# Reshaping a nanobody against bovine VWA7

The surface considered here lies on bovine von Willebrand factor A domain-containing protein 7 (VWA7). It comprises helical segments, neighbouring loops and a short stretch of strand, with glutamates set among nonpolar side chains. All structures and binding effects described were computed, and only experiments could confirm them.

Target sequence: ASSLSFVLDTTGSMGEEINAAKIQARHIVEQRRGTPMEPTQYVLVPFHDPGFGPVFTTSDPDSFWQQLNEMHALGGGDEPEMCLSALELALLHTPPLSDIFVFTDASPKDAFLTNRVESLTQERRCRVTFLVTEDPSRAQGRARREVLSPLRFEPYEAVALASGGEVIFTEDQYIQDVAAIVGDSIADLVTLPL

Starting nanobody: QLQLVESGGGLVQPGGSLRLSCAASGFTFSSYGMAWVRQPHGKGLEYIARISYSGSRTYYSDSVKGRFTISRDNAKNTLYLQMNSLKPEDTAMYYCATPYYTGDTWEDYKGQGTQVTVSS

This is the structural model for those sequences.
Amino acid sequence: ASSLSFVLDTTGSMGEEINAAKIQARHIVEQRRGTPMEPTQYVLVPFHDPGFGPVFTTSDPDSFWQQLNEMHALGGGDEPEMCLSALELALLHTPPLSDIFVFTDASPKDAFLTNRVESLTQERRCRVTFLVTEDPSRAQGRARREVLSPLRFEPYEAVALASGGEVIFTEDQYIQDVAAIVGDSIADLVTLPL
Amino acid sequence: QLQLVESGGGLVQPGGSLRLSCAASGFTFSSYGMAWVRQPHGKGLEYIARISYSGSRTYYSDSVKGRFTISRDNAKNTLYLQMNSLKPEDTAMYYCATPYYTGDTWEDYKGQGTQVTVSS
Repeated sequence: ASSLSFVLDTTGSMGEEINAAKIQARHIVEQRRGTPMEPTQYVLVPFHDPGFGPVFTTSDPDSFWQQLNEMHALGGGDEPEMCLSALELALLHTPPLSDIFVFTDASPKDAFLTNRVESLTQERRCRVTFLVTEDPSRAQGRARREVLSPLRFEPYEAVALASGGEVIFTEDQYIQDVAAIVGDSIADLVTLPL
Repeated sequence: QLQLVESGGGLVQPGGSLRLSCAASGFTFSSYGMAWVRQPHGKGLEYIARISYSGSRTYYSDSVKGRFTISRDNAKNTLYLQMNSLKPEDTAMYYCATPYYTGDTWEDYKGQGTQVTVSS
């Protein structure tokens, strides 16, 4: 009895990540359709800068597909984005003992929420996995006048560690394959009790 | 008021060891990841080690992996770099760094650095 929960960066650069989320969702749903392991709930929380949400929940995988298909790359092109605010909202709407997948190419603007979100993952006993299509070592900002900190993704690593998940850094051309592999692996572990 | 002060550099023979320290103030040290960055004379910056805010995760460049160890003491607001098996190519200015939000992006704040010289 679990949800398939997605937190999606919808900024203008996120076309491949949104497609990866769709592929992962389809893969999990098709694998589990008609079995006891079928997700009973679906949660979607989009984010960008300056906004996040609203949360969308449904028990119907077709409604979830429709909502995902309506996701378009919107919002500004700023890095960072409101990822942790969206994740907090997702945690509040995701059943306990569920897995949450976060898709982004940006560091969090709201890093001050890190400790709050860590605590919430532990209270809700949810595992959070980040799929990040950015090189954490990239040193130059989008305007080329900036030197970016490679530590800017530490909040995601902290949340993932606290929740028993991980942060996977990958490239746009691989994100769909990585998401499929992660979905298979994590689905096997999502129901383990403590 | 954000301040990072590196110390512990000096002259050492090849194969020797040094321990660098970085005293941090003016921010909540235990909430931020830290890095050591070095700059050989006339060359660019190289990020050689990183450590998560809690100290539970560490990362090293290939050039120092197995020889250097990054650590932190959050009670003392201090970051460390233990450097063993030093080589002449480790000669550089060494800086500690922490992320700093400019209002647009996260950039690194670095201290003034401490010089490490490895010569035979």

Residues are numbered sequentially along each chain, without an antibody numbering scheme. Each variant was made from the best design at that point, called the parent, and compared with it. The first parent was the starting nanobody, which had no reliable predicted binding mode.

## Variant 1: Tyr32Trp + Tyr100Thr + Asp104Lys

This variant scored as poorly as the parent. It enlarged an aromatic ring in the binder's first complementarity-determining region (CDR1), while removing a ring and reversing a charge in CDR3. Neither design could be placed reliably on the target, leaving no contacts to compare, and the parent was kept.

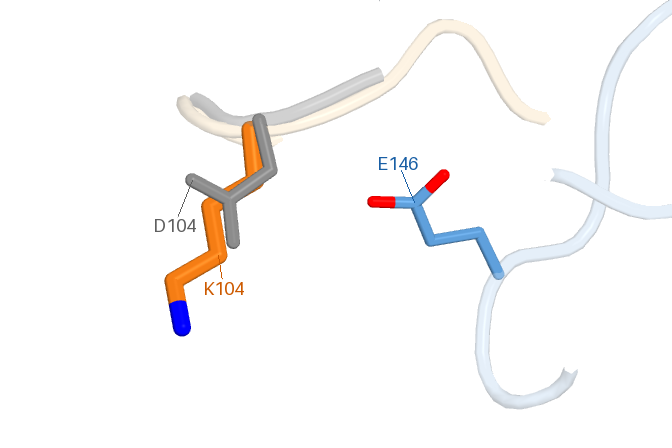
Asp104Lys is shown with target Glu146, with the old side chain in gray, the new one in orange and the target residue in blue. Here and below, any dashes link polar atoms that lie close in one sampled model; the text follows the consensus of the predictions, so the two can differ.

## Variant 2: Asp104Arg + Asp108Tyr

These replacements also left the design level with its poor parent. Exchanging two CDR3 aspartates for arginine and tyrosine made the loop bulkier and more positive, but no credible complex emerged. Neither was retained.

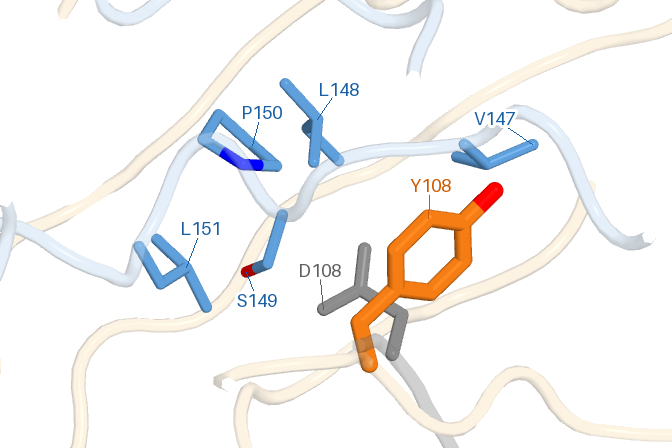
Asp108Tyr is shown with target residues Val147 through Leu151.

## Variant 3: Tyr32Trp + Tyr100Thr

This pair scored far above the parent and was carried forward. A defined complex appeared, in which the broad ring of binder Trp32 lay against Glu154 and Ala158 on a target helix. Binder Thr100 made no lasting contact. The gain could have come from adding the tryptophan, removing Tyr100, or both.

Variant 1 differed only by Asp104Lys, so that replacement had cancelled the benefit. A positive charge may have been unsuitable at this point in CDR3.

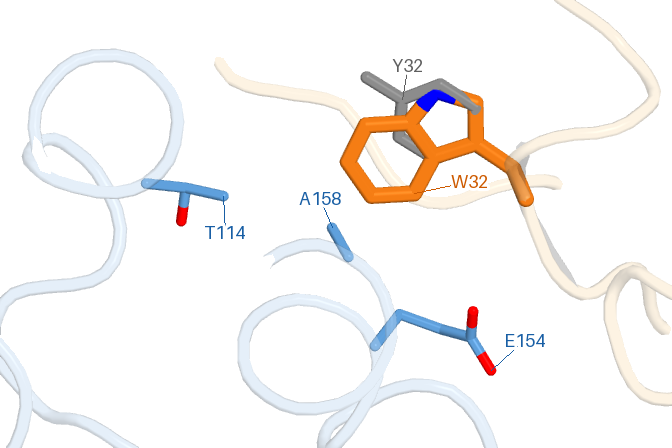
Tyr32Trp is shown with target Thr114, Glu154 and Ala158, with the old binder overlaid on the new pose.

## Variant 4: Pro99Val + Tyr101Leu

These CDR3 replacements were predicted to be severely damaging and were discarded. In the parent, binder Pro99 rested against target Leu151 and Glu154, and binder Tyr101 against target Phe112. The variant had no dependable binding mode. Valine and leucine are hydrophobic, but they lack proline's backbone constraint and tyrosine's flat ring, respectively. Either loss might have disrupted the fit.

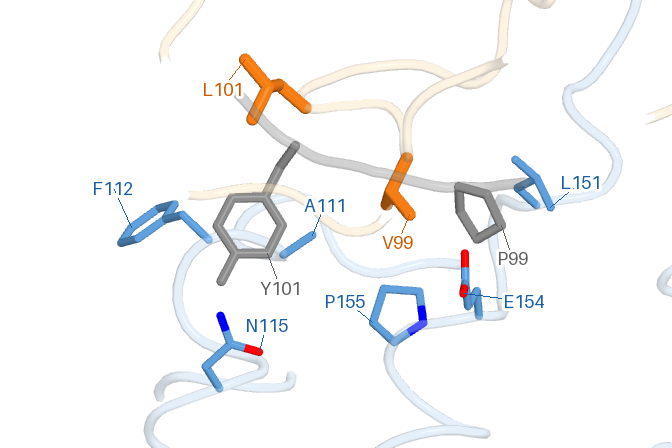
Pro99Val + Tyr101Leu is shown with target residues including Phe112, Asn115, Leu151 and Glu154.

## Variant 5: Arg57Tyr + Thr98Leu + Pro99Met

The combination scored far below the parent, which was kept. Binder Arg57, in CDR2, had formed a salt bridge with target Glu157, something neutral tyrosine could not do. In CDR3, Thr98 had only grazed target Leu151, whereas Pro99 had fitted against both Leu151 and Glu154. No reliable complex remained. Proline loss was shared with variant 4, making it a plausible cause, although neither variant isolated it.

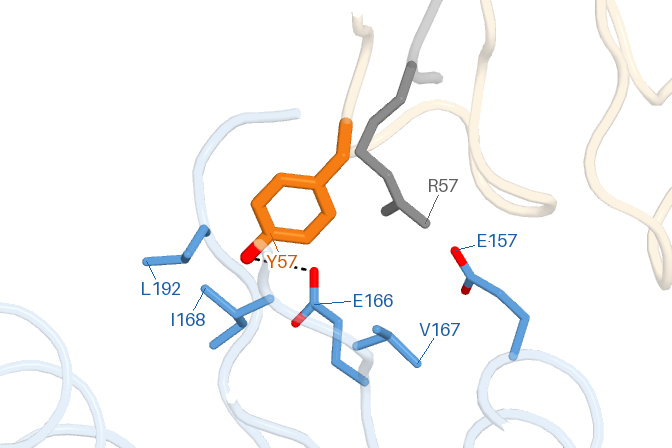
Arg57Tyr is shown with target residues including Glu157, Glu166 and Val167.

## Variant 6: Arg50Met + Ser52Arg + Ser61Ala

This set was predicted to be strongly advantageous and gave the next parent. Binder Arg50, at the edge of CDR2, had contacted target Pro150 and formed salt bridges with Glu154 and Glu157. Met50 gave up those bridges but covered both Pro150 and Leu151. Meanwhile, binder Arg52 paired with target Glu157, where serine had made no persistent contact. Framework position 61 stayed out of contact, and binder Trp106 gained packing against target Thr114.

A reasonable inference is that the work was now better divided, with position 50 covering nonpolar surface and position 52 supplying the positive charge.

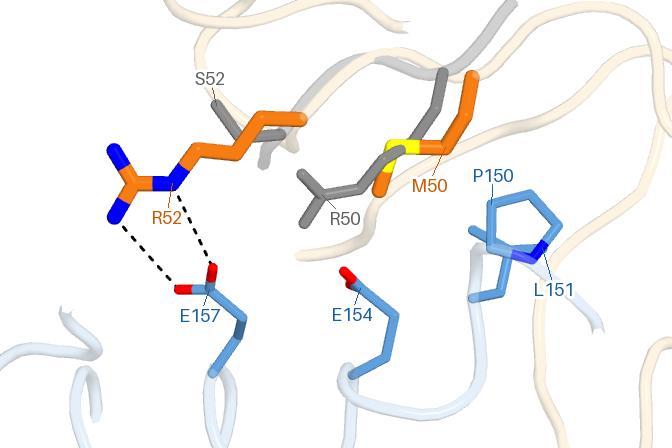
Arg50Met + Ser52Arg is shown with target Pro150, Leu151, Glu154 and Glu157.

## Variant 7: Met50Thr + Arg52Tyr + Thr105Lys

This variant scored far below the parent and was set aside. Its position on the target became uncertain. Threonine was probably too short to replace methionine against target Pro150 and Leu151, and tyrosine could not preserve the salt bridge to target Glu157. Binder Thr105, in CDR3, had no stable contact to lose, although an effect of the lysine could not be excluded.

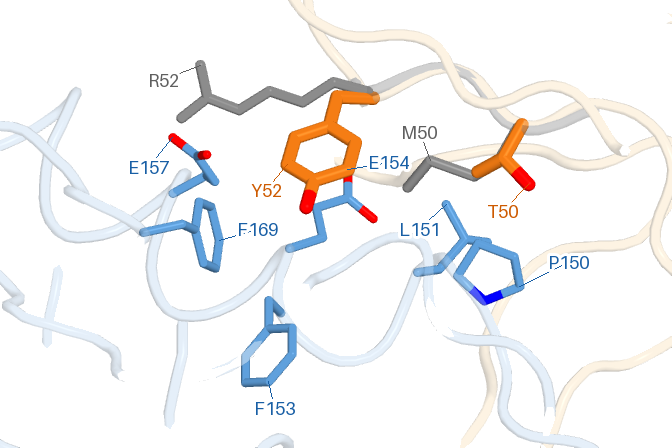
Met50Thr + Arg52Tyr is shown with target residues including Pro150, Leu151 and Glu157, with the old binder overlaid on the new pose.

## Variant 8: Trp32Ile + Gly33Arg + Met34Ile + Trp106Met

Together, these replacements were predicted to be highly damaging, and none was kept. Around the end of CDR1, binder Trp32 had contacted target Glu154 and Ala158, the Gly33 backbone had hydrogen-bonded to Glu154, and Met34 had brushed target Leu151. In CDR3, Trp106 had spanned target Ala111, Thr114 and Pro155.

No convincing complex survived. Removing two large rings may have cost packing, and arginine may have crowded the space at glycine, but these effects could not be separated.

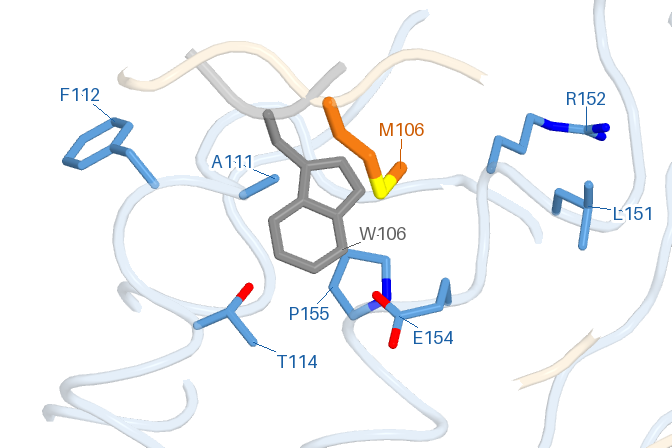
Trp106Met is shown with target residues including Ala111, Thr114 and Pro155.

## Variant 9: Trp32Tyr + Met50Phe + Thr100Arg

These changes were predicted to be tolerated, scoring about level with the parent, which stayed in place. Binder Tyr32 made only a glancing contact with target Glu154, giving up tryptophan's packing. Binder Phe50 kept target Pro150 and Leu151 covered and also reached Pro136. Arg100, like threonine, found no regular partner.

Elsewhere, binder Arg52 and Trp106 gained hydrogen bonds to the target backbone at Val167 and Ala111, respectively, and binder Tyr101 shifted its packing from target Phe112 to Thr114. Gains and losses may have balanced. Trp32 was evidently dispensable in this setting.

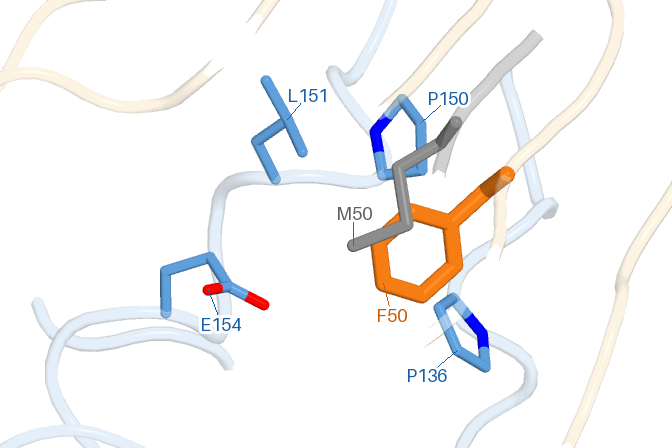
Met50Phe is shown with target Pro136, Pro150, Leu151 and Glu154.

## Variant 10: Met50Arg + Arg52Ser + Thr105Lys

This variant scored below the parent and was dropped. Binder Arg50 regained its salt bridges to target Glu154 and Glu157 and still touched Pro150, but no longer covered Leu151. Binder Ser52 could not bridge to Glu157, and Trp106 lost its packing against target Thr114. Position 105 remained without a partner.

The result supported the interpretation of variant 6. Because a defined complex persisted with Lys105, it also suggested that the collapse of variant 7 owed more to positions 50 and 52.

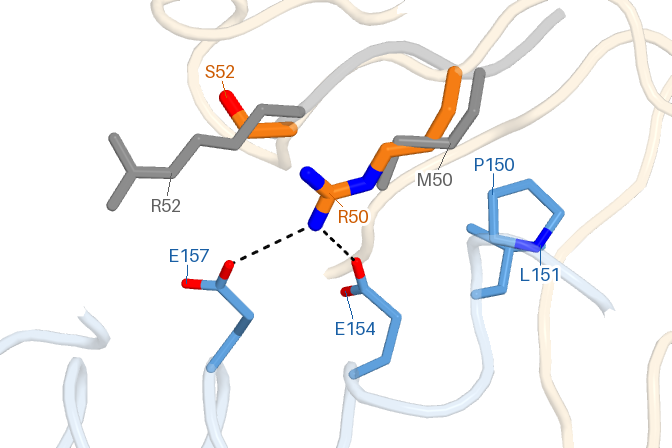
Met50Arg + Arg52Ser is shown with target Pro150, Leu151, Glu154 and Glu157.

## Variant 11: Trp32Tyr + Met50Tyr + Thr100Arg + Asp104Tyr + Thr105Ile

The combination scored above the parent, and all five replacements were carried forward. Binder Tyr50 preserved the packing on target Pro150 and Leu151 while adding a hydrogen bond to Glu154. Binder Tyr104 lay against target Phe112, which aspartate had scarcely reached. Tyr32 again only skimmed Glu154, and positions 100 and 105 made no sustained contact before or after. Binder Arg52 and Tyr101 gained packing on target Glu157 and Thr114, respectively, and binder Trp106 hydrogen-bonded to the backbone of target Ala111.

This design differed from variant 9 only in the hydroxyl at position 50 and in Tyr104 and Ile105. Tyrosine's ability to meet both nonpolar and acidic neighbours at position 50 was an attractive explanation, but the CDR3 replacements could also have contributed.

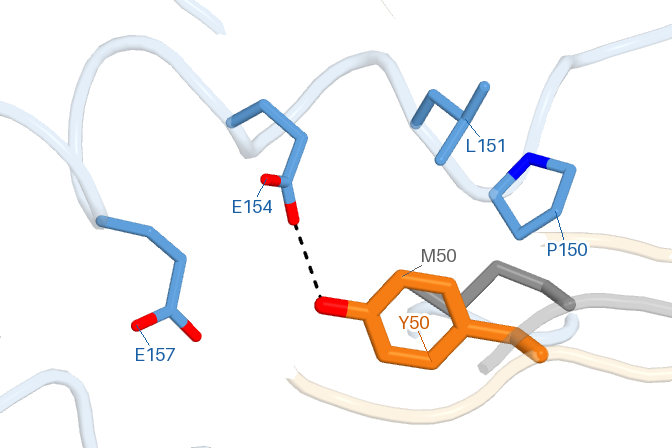
Met50Tyr is shown with target Pro150, Leu151, Glu154 and Glu157.

## Variant 12: Tyr50Glu + Tyr101Ser

This pair scored far below the parent and was not adopted. Binder Tyr50 had engaged target Pro150, Leu151 and Glu154. Binder Tyr101 had lain across target Phe112, Thr114 and Asn115 and hydrogen-bonded to the Phe112 backbone. The variant could not be positioned with confidence. Glutamate would probably be repelled by target Glu154, and serine was likely too small to fill tyrosine's place. Either might have sufficed.

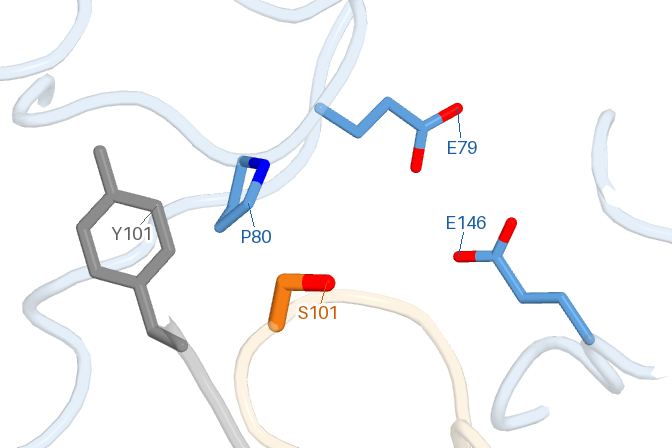
Tyr101Ser is shown with target Glu79, Pro80 and Glu146, with the old binder overlaid on the new pose.

## Variant 13: Ser31Lys + Tyr104Asp

These replacements were predicted to be tolerated but brought no clear gain, so the parent stood. In CDR1, Ser31 had lightly touched target Leu161, whereas Lys31 formed a salt bridge with target Glu118. Binder Asp104 gave up most of the contact with target Phe112, and binder Trp106 lost a hydrogen bond to target Thr114. The new bridge may have offset these losses, or neither replacement may have mattered much.

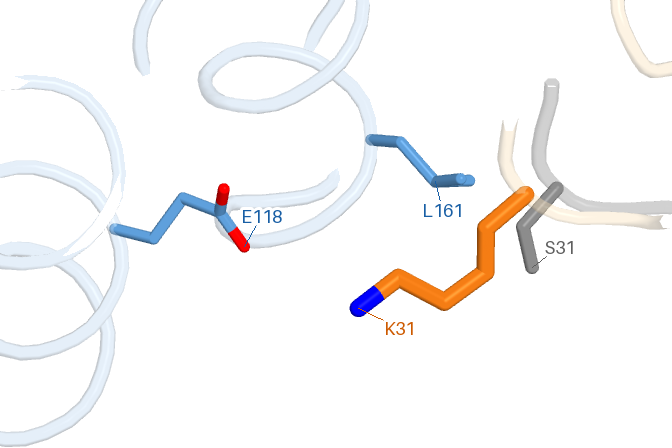
Ser31Lys is shown with target Glu118 and Leu161.

## Variant 14: Arg57Ile

This single replacement was predicted to be severely damaging and was rejected. Binder Arg57 had formed a salt bridge with target Glu157, hydrogen-bonded to the backbone of Val167 and rested against Phe169. With isoleucine, no reliable complex was found. The short, branched side chain presumably lacked the reach, charge and hydrogen-bond donors needed to engage helix and strand together. Loss of Arg57 may therefore also have contributed to the outcome of variant 5.

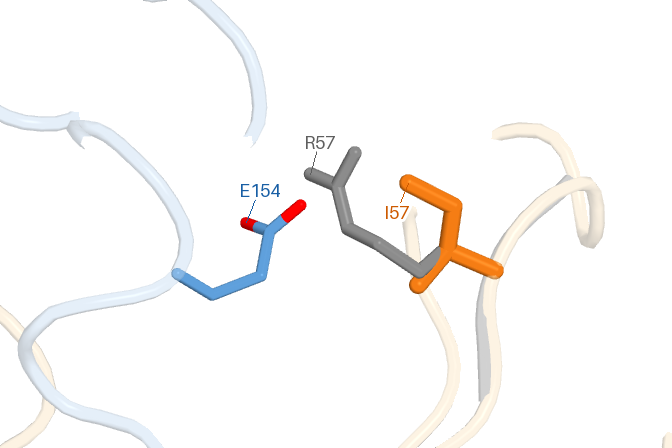
Arg57Ile is shown with target Glu154, with the old binder overlaid on the new pose.

## The final design and what the target favored

Variant 11 was the best design, scoring far above the start with a confidently predicted interface. Its net changes were Arg50Tyr + Ser52Arg + Ser61Ala + Tyr100Arg + Asp104Tyr + Thr105Ile.

Final sequence: QLQLVESGGGLVQPGGSLRLSCAASGFTFSSYGMAWVRQPHGKGLEYIAYIRYSGSRTYYADSVKGRFTISRDNAKNTLYLQMNSLKPEDTAMYYCATPRYTGYIWEDYKGQGTQVTVSS

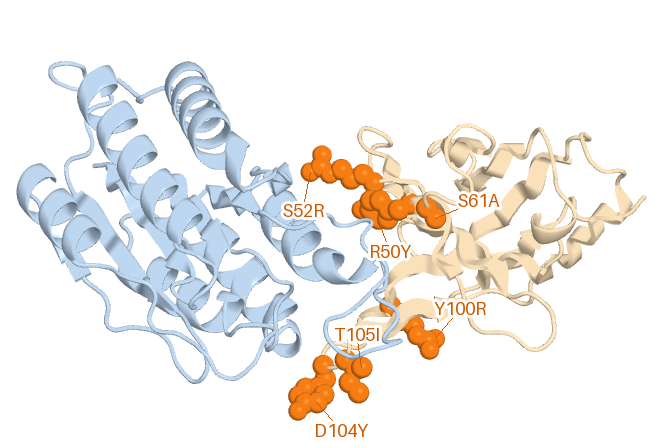
The final complex is shown with the target in pale blue, the binder in pale orange and the side chains that differ from the start as orange spheres.

The predictions favored long, positive side chains facing the target's acidic patch. Binder Arg52 paired with target Glu157 and Glu166, and binder Arg57, whose importance was tested alone, also engaged Glu157. Position 50 was best served by a sizeable side chain covering target Pro150 and Leu151. Methionine, phenylalanine and tyrosine all did so, with tyrosine also hydrogen-bonding to Glu154.

In CDR3, the favored designs kept Pro99 against target Leu151 and Glu154, aromatic Tyr101 beside target Phe112, and Trp106 across both helical segments. They also kept Gly33 in CDR1. The evidence for these residues came from grouped replacements. Binder Tyr47, Tyr53 and Tyr59 added packing but were never varied, while positions 31, 32 and 105 accepted alternatives, and position 100 accepted threonine or arginine.

The predictions argued against losing Arg57 or placing lysine at 104 and, less directly, against small or acidic residues at 50 and removal of the rings at 101 and 106. Overall, they favored a binder that laid aromatic rings over the target's nonpolar surface and reached its glutamates with arginines and hydrogen-bond donors.